# Designing a minibinder against a Burkholderiales DUF2147 domain-containing protein

Target sequence: MSNCSASSRVTRVATRLLAALCLAGAAAASWAQNLTIAGTWKTIDDKTGKPKALIRIVEQADGSYAGTVIKGLVPGADPNRICTLCSGALKDQKIIGMQILHGLRPDGAQSYSGGEILDPDSGKTYHCKATLIDGGAELHMRGYIGIPLLGRTQTWVREP

Starting binder sequence: MENLSEEEMEEILKKNYPKIYELAQKESFYKEISRLLKKHGIISEDEEIEAEEPDEEKRKRHRYAVALYLIQNHPEVFKEIQ

In silico complex, binder last:
């Protein structure tokens, strides 16, 4: 029967035991963070091979994943840099703190799809999908136009 | 489009878009597609379209699918070829 209806009074001792199991499950979920895309990711500039930014990916209440720029990694970059090529409400907004990724949802054991990603350098938005690689240490982020076949894949590296 | 076989896509391209079919035979296909997309402002100058599939046989089918998608949705990309 439903755990919610049973958890009020009758199961208070069981609730403490379930809380211990939930803590063990939470520890397993924390260890299994490498098995989801949640976490902090270092993006790599395809042309230079050098780190470009840190992105924080967080699971949302609706089960989707969103990503926010938390730091620029290009040496000498202005931390107050704005998105001059963005459209609408994002135009001229500060890039650090900006949500550039949203809507990714699990669609397989290590696969995520249905997302949208903004490139703050170009102001262009792409559909995206992502795959965890190398035991969750890397993320293949594929941005595309229309169909996944018309796109490009970047490798993001997980930060501890 | 989603259920077309490689052979069906090939016949459509070969019959109706022979110059685009010839482009889709080349290993340089994605490089040329990237150039055309940049020319028409669809992607930025810093971007490239890349094959996702490592298997060469599947890549050919994917090139056909990309070609047909662009013919249907961005025909201006191929204006100078056709």
């Amino acid at each position: 029967m439903s755990n919610c209806s049973a958890s009020s009074r009758v199961t208070r001792v069981a609730t403490r035991l379930l809380a211990a199991l939930c803590l063990a499950g939470a520890a397993a979920a924390s260890w299994a963070q490498n098995l989801t895309i949640a976490g902090t990711w270092k993006t790599i500039d395809d042309k230079t091979g050098k780190p470009k930014a840190l992105i924080r990916i967080v699971e949302q209440a609706d089960g989707s994943y969103a990503g926010t720029v938390i730091k620029g990694l290009v040496p000498g970059a202005d931390p107050n840099r704005i998105c001059t090529l963005c459209s609408g409400a994002l135009k001229d907004q500060k890039i650090i703190g900006m949500q550039i990724l949203h809507g990714l949802r699990p669609d397989g054991a290590q696969s995520y799809s249905g997302g949208e990603i903004l490139d703050p350098d170009s102001g262009k938005t792409y559909h995206c999908k992502a795959t965890l690689i190398d035991g969750g240490a890397e993320l293949h982020m594929r941005g595309y136009i229309g169909i996944p076949l018309l796109g490009r894949t970047q490798t993001w590296v997980r930060e501890p | 489009m989603e259920n077309l076989s490689e052979e069906e896509m090939e016949e459509i391209l070969k019959k109706n878009y022979p110059k685009i079919y010839e482009l889709a035979q080349k290993e340089s296909f994605y490089k040329e597609i990237s150039r055309l997309l940049k020319k028409h402002g669809i992607i930025s100058e810093d971007e490239e379209i890349e094959a996702e599939e490592p298997d060469e046989e599947k890549r050919k089918r994917h090139r056909y699918a990309v070609a047909l998608y662009l013919i249907q949705n961005h025909p201006e990309v191929f204006k100078e070829i056709q």

All structures and binding outcomes here are computed predictions, not laboratory measurements.

## I49N

What is the expected effect of I49N on binding? Probably a large loss, so the starting design remains the incumbent. I49 sits in a binder loop and packs against the target's L150 and G151. With asparagine there, no reliable bound arrangement emerges. A polar amide is a poor partner for leucine, which suggests that this spot needs nonpolar contact.

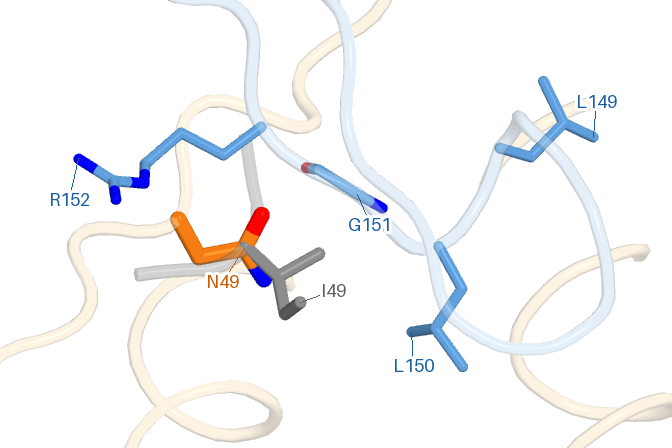
I49N laid onto the incumbent's pose near L150 and G151, with the old side chain gray, the new one orange and target residues blue. Dashes in these pictures mark polar contacts in a single prediction; some don't hold up in repeat predictions, and the text doesn't count them.

## Y69Q

With Y69Q, would the binder be predicted to hold the target more firmly? No, far less firmly, and the swap is dropped. Y69, on the binder's fourth helix, rests against I147 and L150 in a hydrophobic target loop. The glutamine variant cannot be placed with confidence, plausibly because a flexible polar side chain cannot cover that loop as a broad ring does.

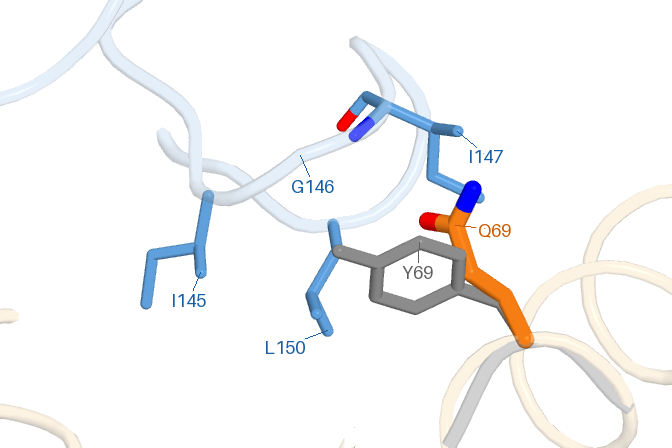
Y69Q laid onto the incumbent's pose beside target residues I147 and L150.

## E45M and E48Q

Is the pair E45M and E48Q a predicted gain in affinity? No, affinity is about unchanged, and the incumbent stays. Both binder loop residues are at the fringe of the interface. E45 grazes the target's K47, while M45 has no lasting contact. Q48 brushes the target's G151 and R152 just as E48 does. Neither negative charge appears to contribute much.

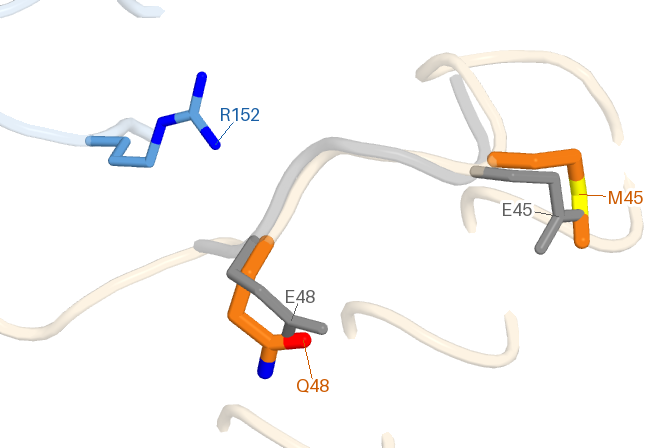
E45M and E48Q, with target residue R152.

## I42M and E56D

What outcome is expected from I42M with E56D? Probably improved binding, and this variant becomes the incumbent. In the binder's loop, I42 only skims the target's K124 and I145, whereas M42 packs against I145. Position 56, also in a loop, makes no steady contact as either acid. Elsewhere, binder E47 gains a salt bridge to target R152 and stops packing on target Y126, while binder E52 loses its salt bridge to target R142.

Methionine's longer reach toward a hydrophobic neighbour is a plausible cause, but the swaps come together, so neither can be credited alone.

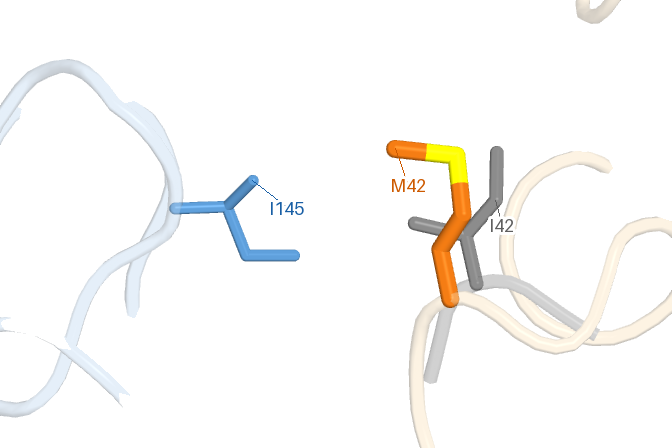
I42M beside target residue I145.

## I49N and L70I

Would I49N with L70I give a firmer modelled grip? No, a much weaker one, and neither is kept. In the incumbent, loop residue I49 and fourth-helix residue L70 both press on the target's L150, and I49 also meets G151. The variant has no dependable pose. I49N by itself already does comparable damage, so this says little about isoleucine at 70.

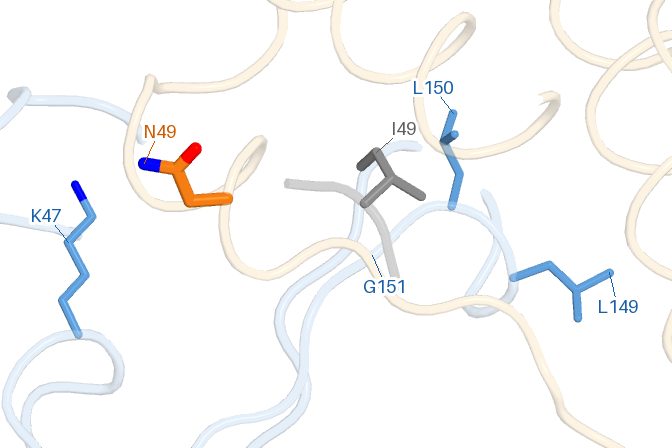
I49N laid onto the incumbent's pose near target residues L149, L150 and G151.

## E47K

Does E47K raise the computed affinity? No, it cuts it sharply, and the incumbent stands. The binder's loop residue E47 hydrogen-bonds to target Y126 and forms a salt bridge with target R152, although it also lies near the like-charged target D119. The lysine variant finds no convincing placement. Lysine might suit D119, but it would face a positive arginine and could not accept a hydrogen bond, which probably matters more.

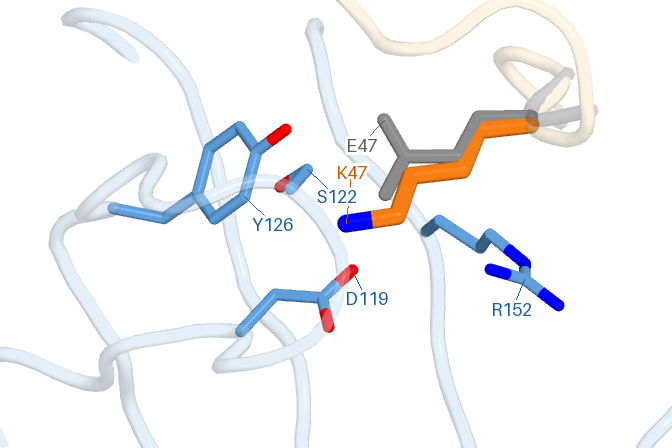
E47K laid onto the incumbent's pose among target residues D119, Y126 and R152.

## E48P and I49Y

How is binding expected to respond to E48P with I49Y? It probably falls steeply, so both are discarded. Binder E48 has only glancing contact with the target's G151 and R152, while I49 packs on L150 and G151. No trustworthy complex is modelled after the swaps. Proline may distort the loop where it runs along a target strand, or tyrosine may be too bulky; the pairing leaves this open.

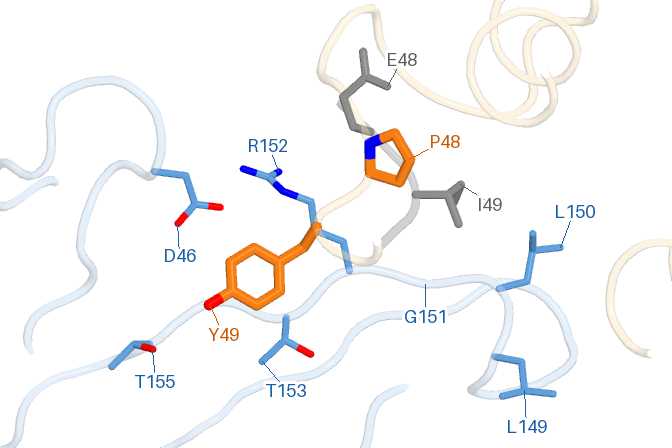
E48P and I49Y laid onto the incumbent's pose near target residues L150, G151 and R152.

## I49M and A51W

Would the binder be expected to cling more tightly with I49M and A51W? No, far less tightly, and the incumbent is retained. I49 lies against the target's L150 and G151, and A51, in the same binder loop, just reaches target R142. The variant's position on the target is uncertain. Methionine keeps the nonpolar character but loses isoleucine's branched shape, and tryptophan adds considerable bulk. Either could be responsible.

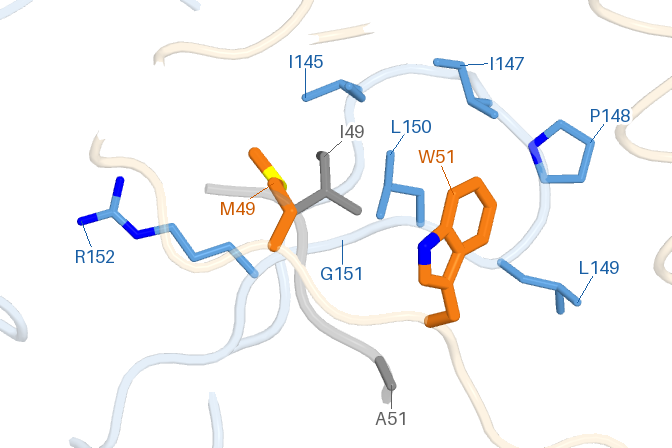
I49M and A51W near target residues L149, L150 and G151.

## A67L

Is A67L an affinity-raising swap in the prediction? Yes, by a large margin, and it joins M42 and D56 in the new incumbent. Position 67 is on the binder's fourth helix, and neither alanine nor leucine there keeps contact with the target, so the contacts do not explain the gain. Leucine may pack better within the binder and steady the helix that presents V66, Y69 and L70, though that is only an inference.

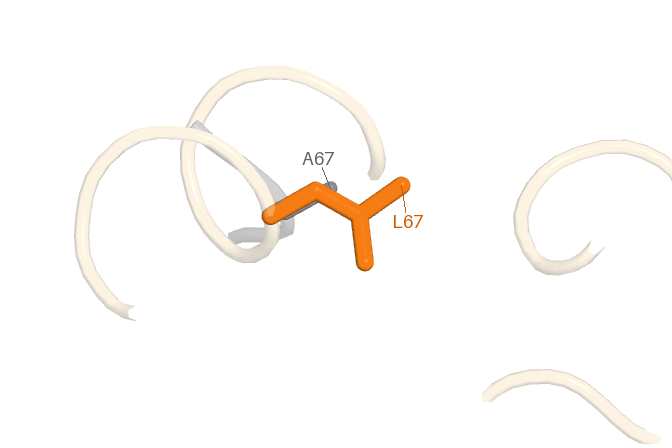
A67L, with no target residue close enough to be drawn.

## E47D and E48I

What is the likely outcome of E47D with E48I? Predicted binding is greatly diminished, and the pair is set aside. Binder E47 hydrogen-bonds to target Y126 and both packs and pairs its charge with target R152. Its neighbour E48 hardly meets G151 and R152. The variant yields no reliable pose. A shorter acid at 47 or a branched hydrophobic residue at 48 could unsettle the loop, and this variant alone cannot separate them.

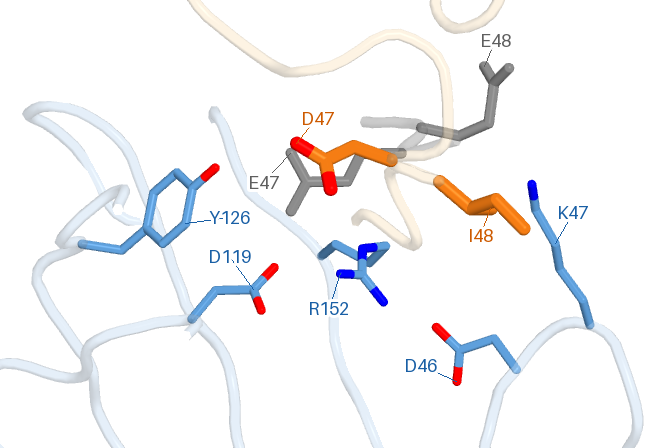
E47D and E48I laid onto the incumbent's pose near target residues D119, Y126 and R152.

## A51Q

With A51Q, would the modelled hold be firmer? No, much looser, so alanine stays. Where binder A51 only grazes target R142, Q51 hydrogen-bonds to the backbone of target G151. Binder V66 also picks up packing on target L150, but the salt bridge between binder E47 and target R152 disappears. Accommodating a larger residue may shift the loop at a cost the new contacts cannot repay. That would also fit the earlier variant containing A51W.

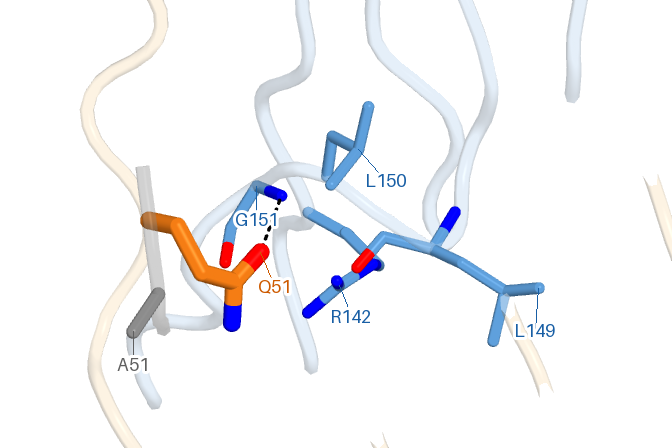
A51Q near target residues R142 and G151, with the old binder laid onto the new pose.

## I49N and E53F

Do I49N and E53F together increase predicted affinity? No, they reduce it greatly, and the incumbent carries on. Binder loop residue E53 has no stable target contact, while I49 supplies packing on the target's L150 and G151. As with the earlier I49N variants, no confident placement results. Losing isoleucine is probably explanation enough, and phenylalanine at 53 offers no rescue.

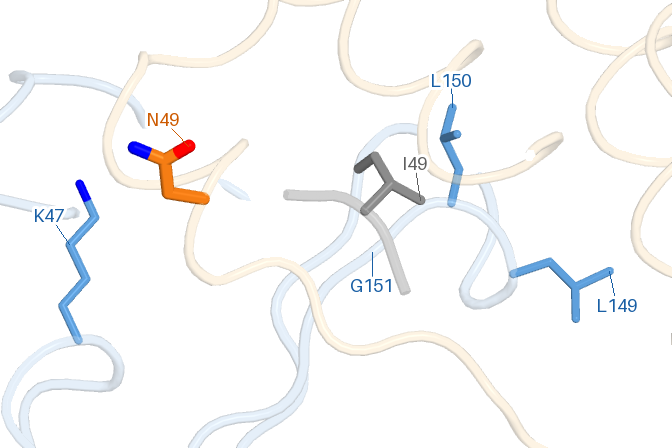
I49N laid onto the incumbent's pose beside target residues L150 and G151.

## Y69M

What should be expected of Y69M? Probably much weaker binding, and tyrosine is kept. In the incumbent, this helix position packs on the target's G146, I147 and L150, and methionine touches the same residues. The identity of the partners therefore does not explain the loss. A flat, rigid ring may cover the loop better than a thin, flexible chain, consistent with Y69Q.

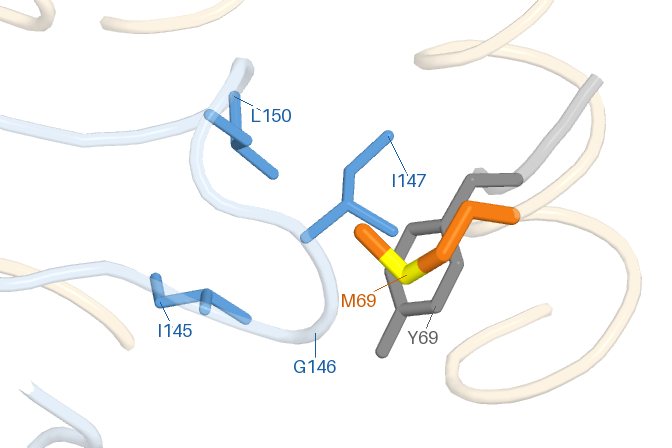
Y69M against target residues G146, I147 and L150.

## E52D

Would E52D make the computed complex tighter? No, far weaker, so it is not carried forward. The binder's loop residue E52 forms a salt bridge with K129 and packs on R142, both in target strands. D52 still packs on R142 but moves its salt bridge there from K129. Binder E47 also loses its bridge to target R152. Charge alone seems insufficient, since glutamate's extra length may be needed to reach K129 without displacing the loop.

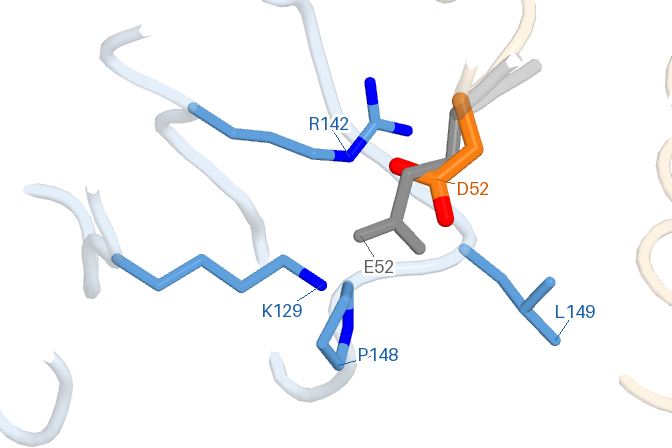
E52D beside target residues K129 and R142.

## E52K

Is E52K predicted to be a gain-of-affinity swap? No, affinity drops heavily, and the incumbent is unchanged. In place of binder E52's salt bridge to target K129 and its packing on target R142, there is no well-defined complex. Lysine would put a positive charge beside these positive side chains, so repulsion is a likely cause.

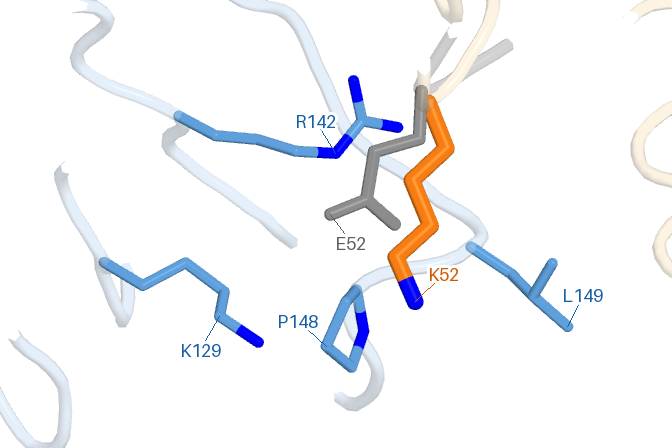
E52K near target residues K129 and R142.

## Y69I

What binding outcome is forecast for Y69I? Probably a severe decline, and the swap is rejected. Binder Y69 covers the target's G146, I147 and L150, whereas the isoleucine variant has no dependable pose. Isoleucine is hydrophobic but shorter, and its branching near the backbone suits a helix less well. With glutamine and methionine also faring badly, the common loss appears to be the aromatic ring.

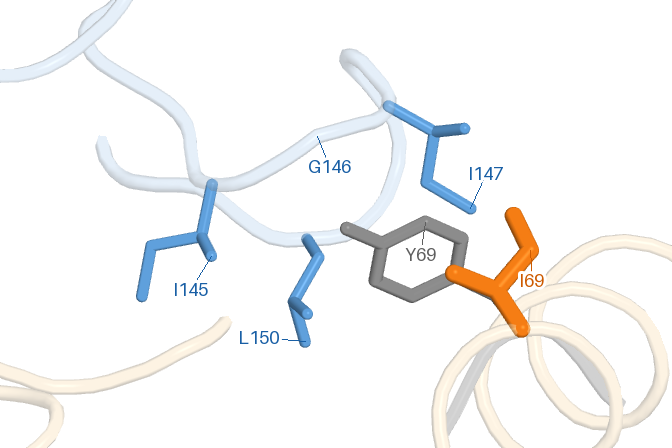
Y69I laid onto the incumbent's pose beside target residues G146, I147 and L150.

## E47D

With E47D alone, would the binder be predicted to hold on more firmly? No, about as firmly as before, and the incumbent keeps its place. Binder D47 retains the hydrogen bond to target Y126 and the salt bridge to target R152, still near target D119, but no longer packs on R152. Binder D46 gains a salt bridge to target K47, and binder V66 gains packing on target L150.

Either acid thus appears to serve here. The earlier loss from E47D with E48I therefore points to E48I, alone or in combination.

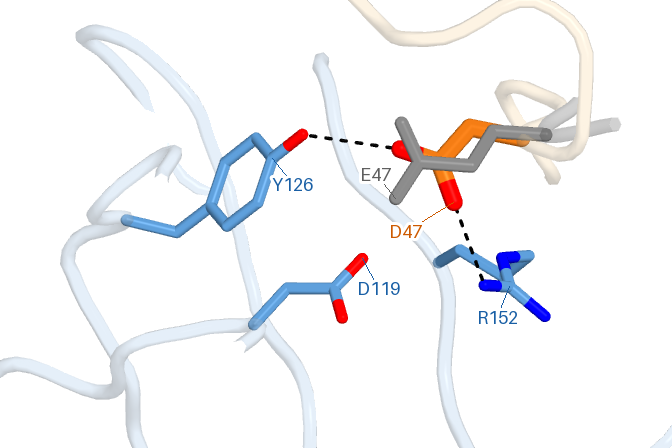
E47D among target residues D119, Y126 and R152.

## The resulting design

The best design overall carries I42M, E56D and A67L. It is predicted to bind far better than the starting design, with a confidently modelled interface.

Final binder sequence: MENLSEEEMEEILKKNYPKIYELAQKESFYKEISRLLKKHGMISEDEEIEAEEPDDEKRKRHRYAVLLYLIQNHPEVFKEIQ

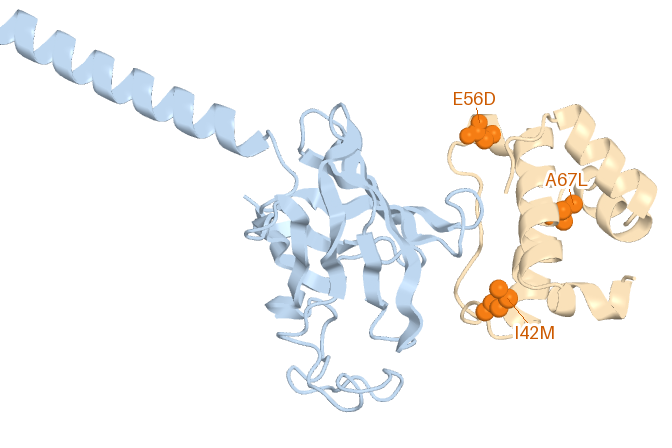
The whole final complex, with the target pale blue, the binder pale orange and the side chains that differ from the start as orange spheres.

## What does this target want from a binder?

The predictions favor a nonpolar cover for the target loop from I145 to L150. Binder L37, I49, Y69 and L70 gather around L150, H62 and V66 meet L149, and Y69 also spans G146 and I147. They favor keeping tyrosine at 69 over glutamine, methionine or isoleucine. They also favor isoleucine at 49, although only asparagine is tested there by itself.

Along the target's strands, the predictions favor backbone pairing flanked by acids. Binder E50 hydrogen-bonds through its backbone to target G151 and R142, as binder G41 does to target K124. Position 47 takes glutamate or aspartate to engage target Y126 and R152, while position 52 prefers glutamate, which reaches target K129. Lysine at either position is best avoided, as are larger residues at 51 and, less certainly, proline or isoleucine at 48.

Finally, the predictions favor methionine at 42 together with aspartate at 56, and leucine at 67, whose large computed benefit comes without any steady contact with the target.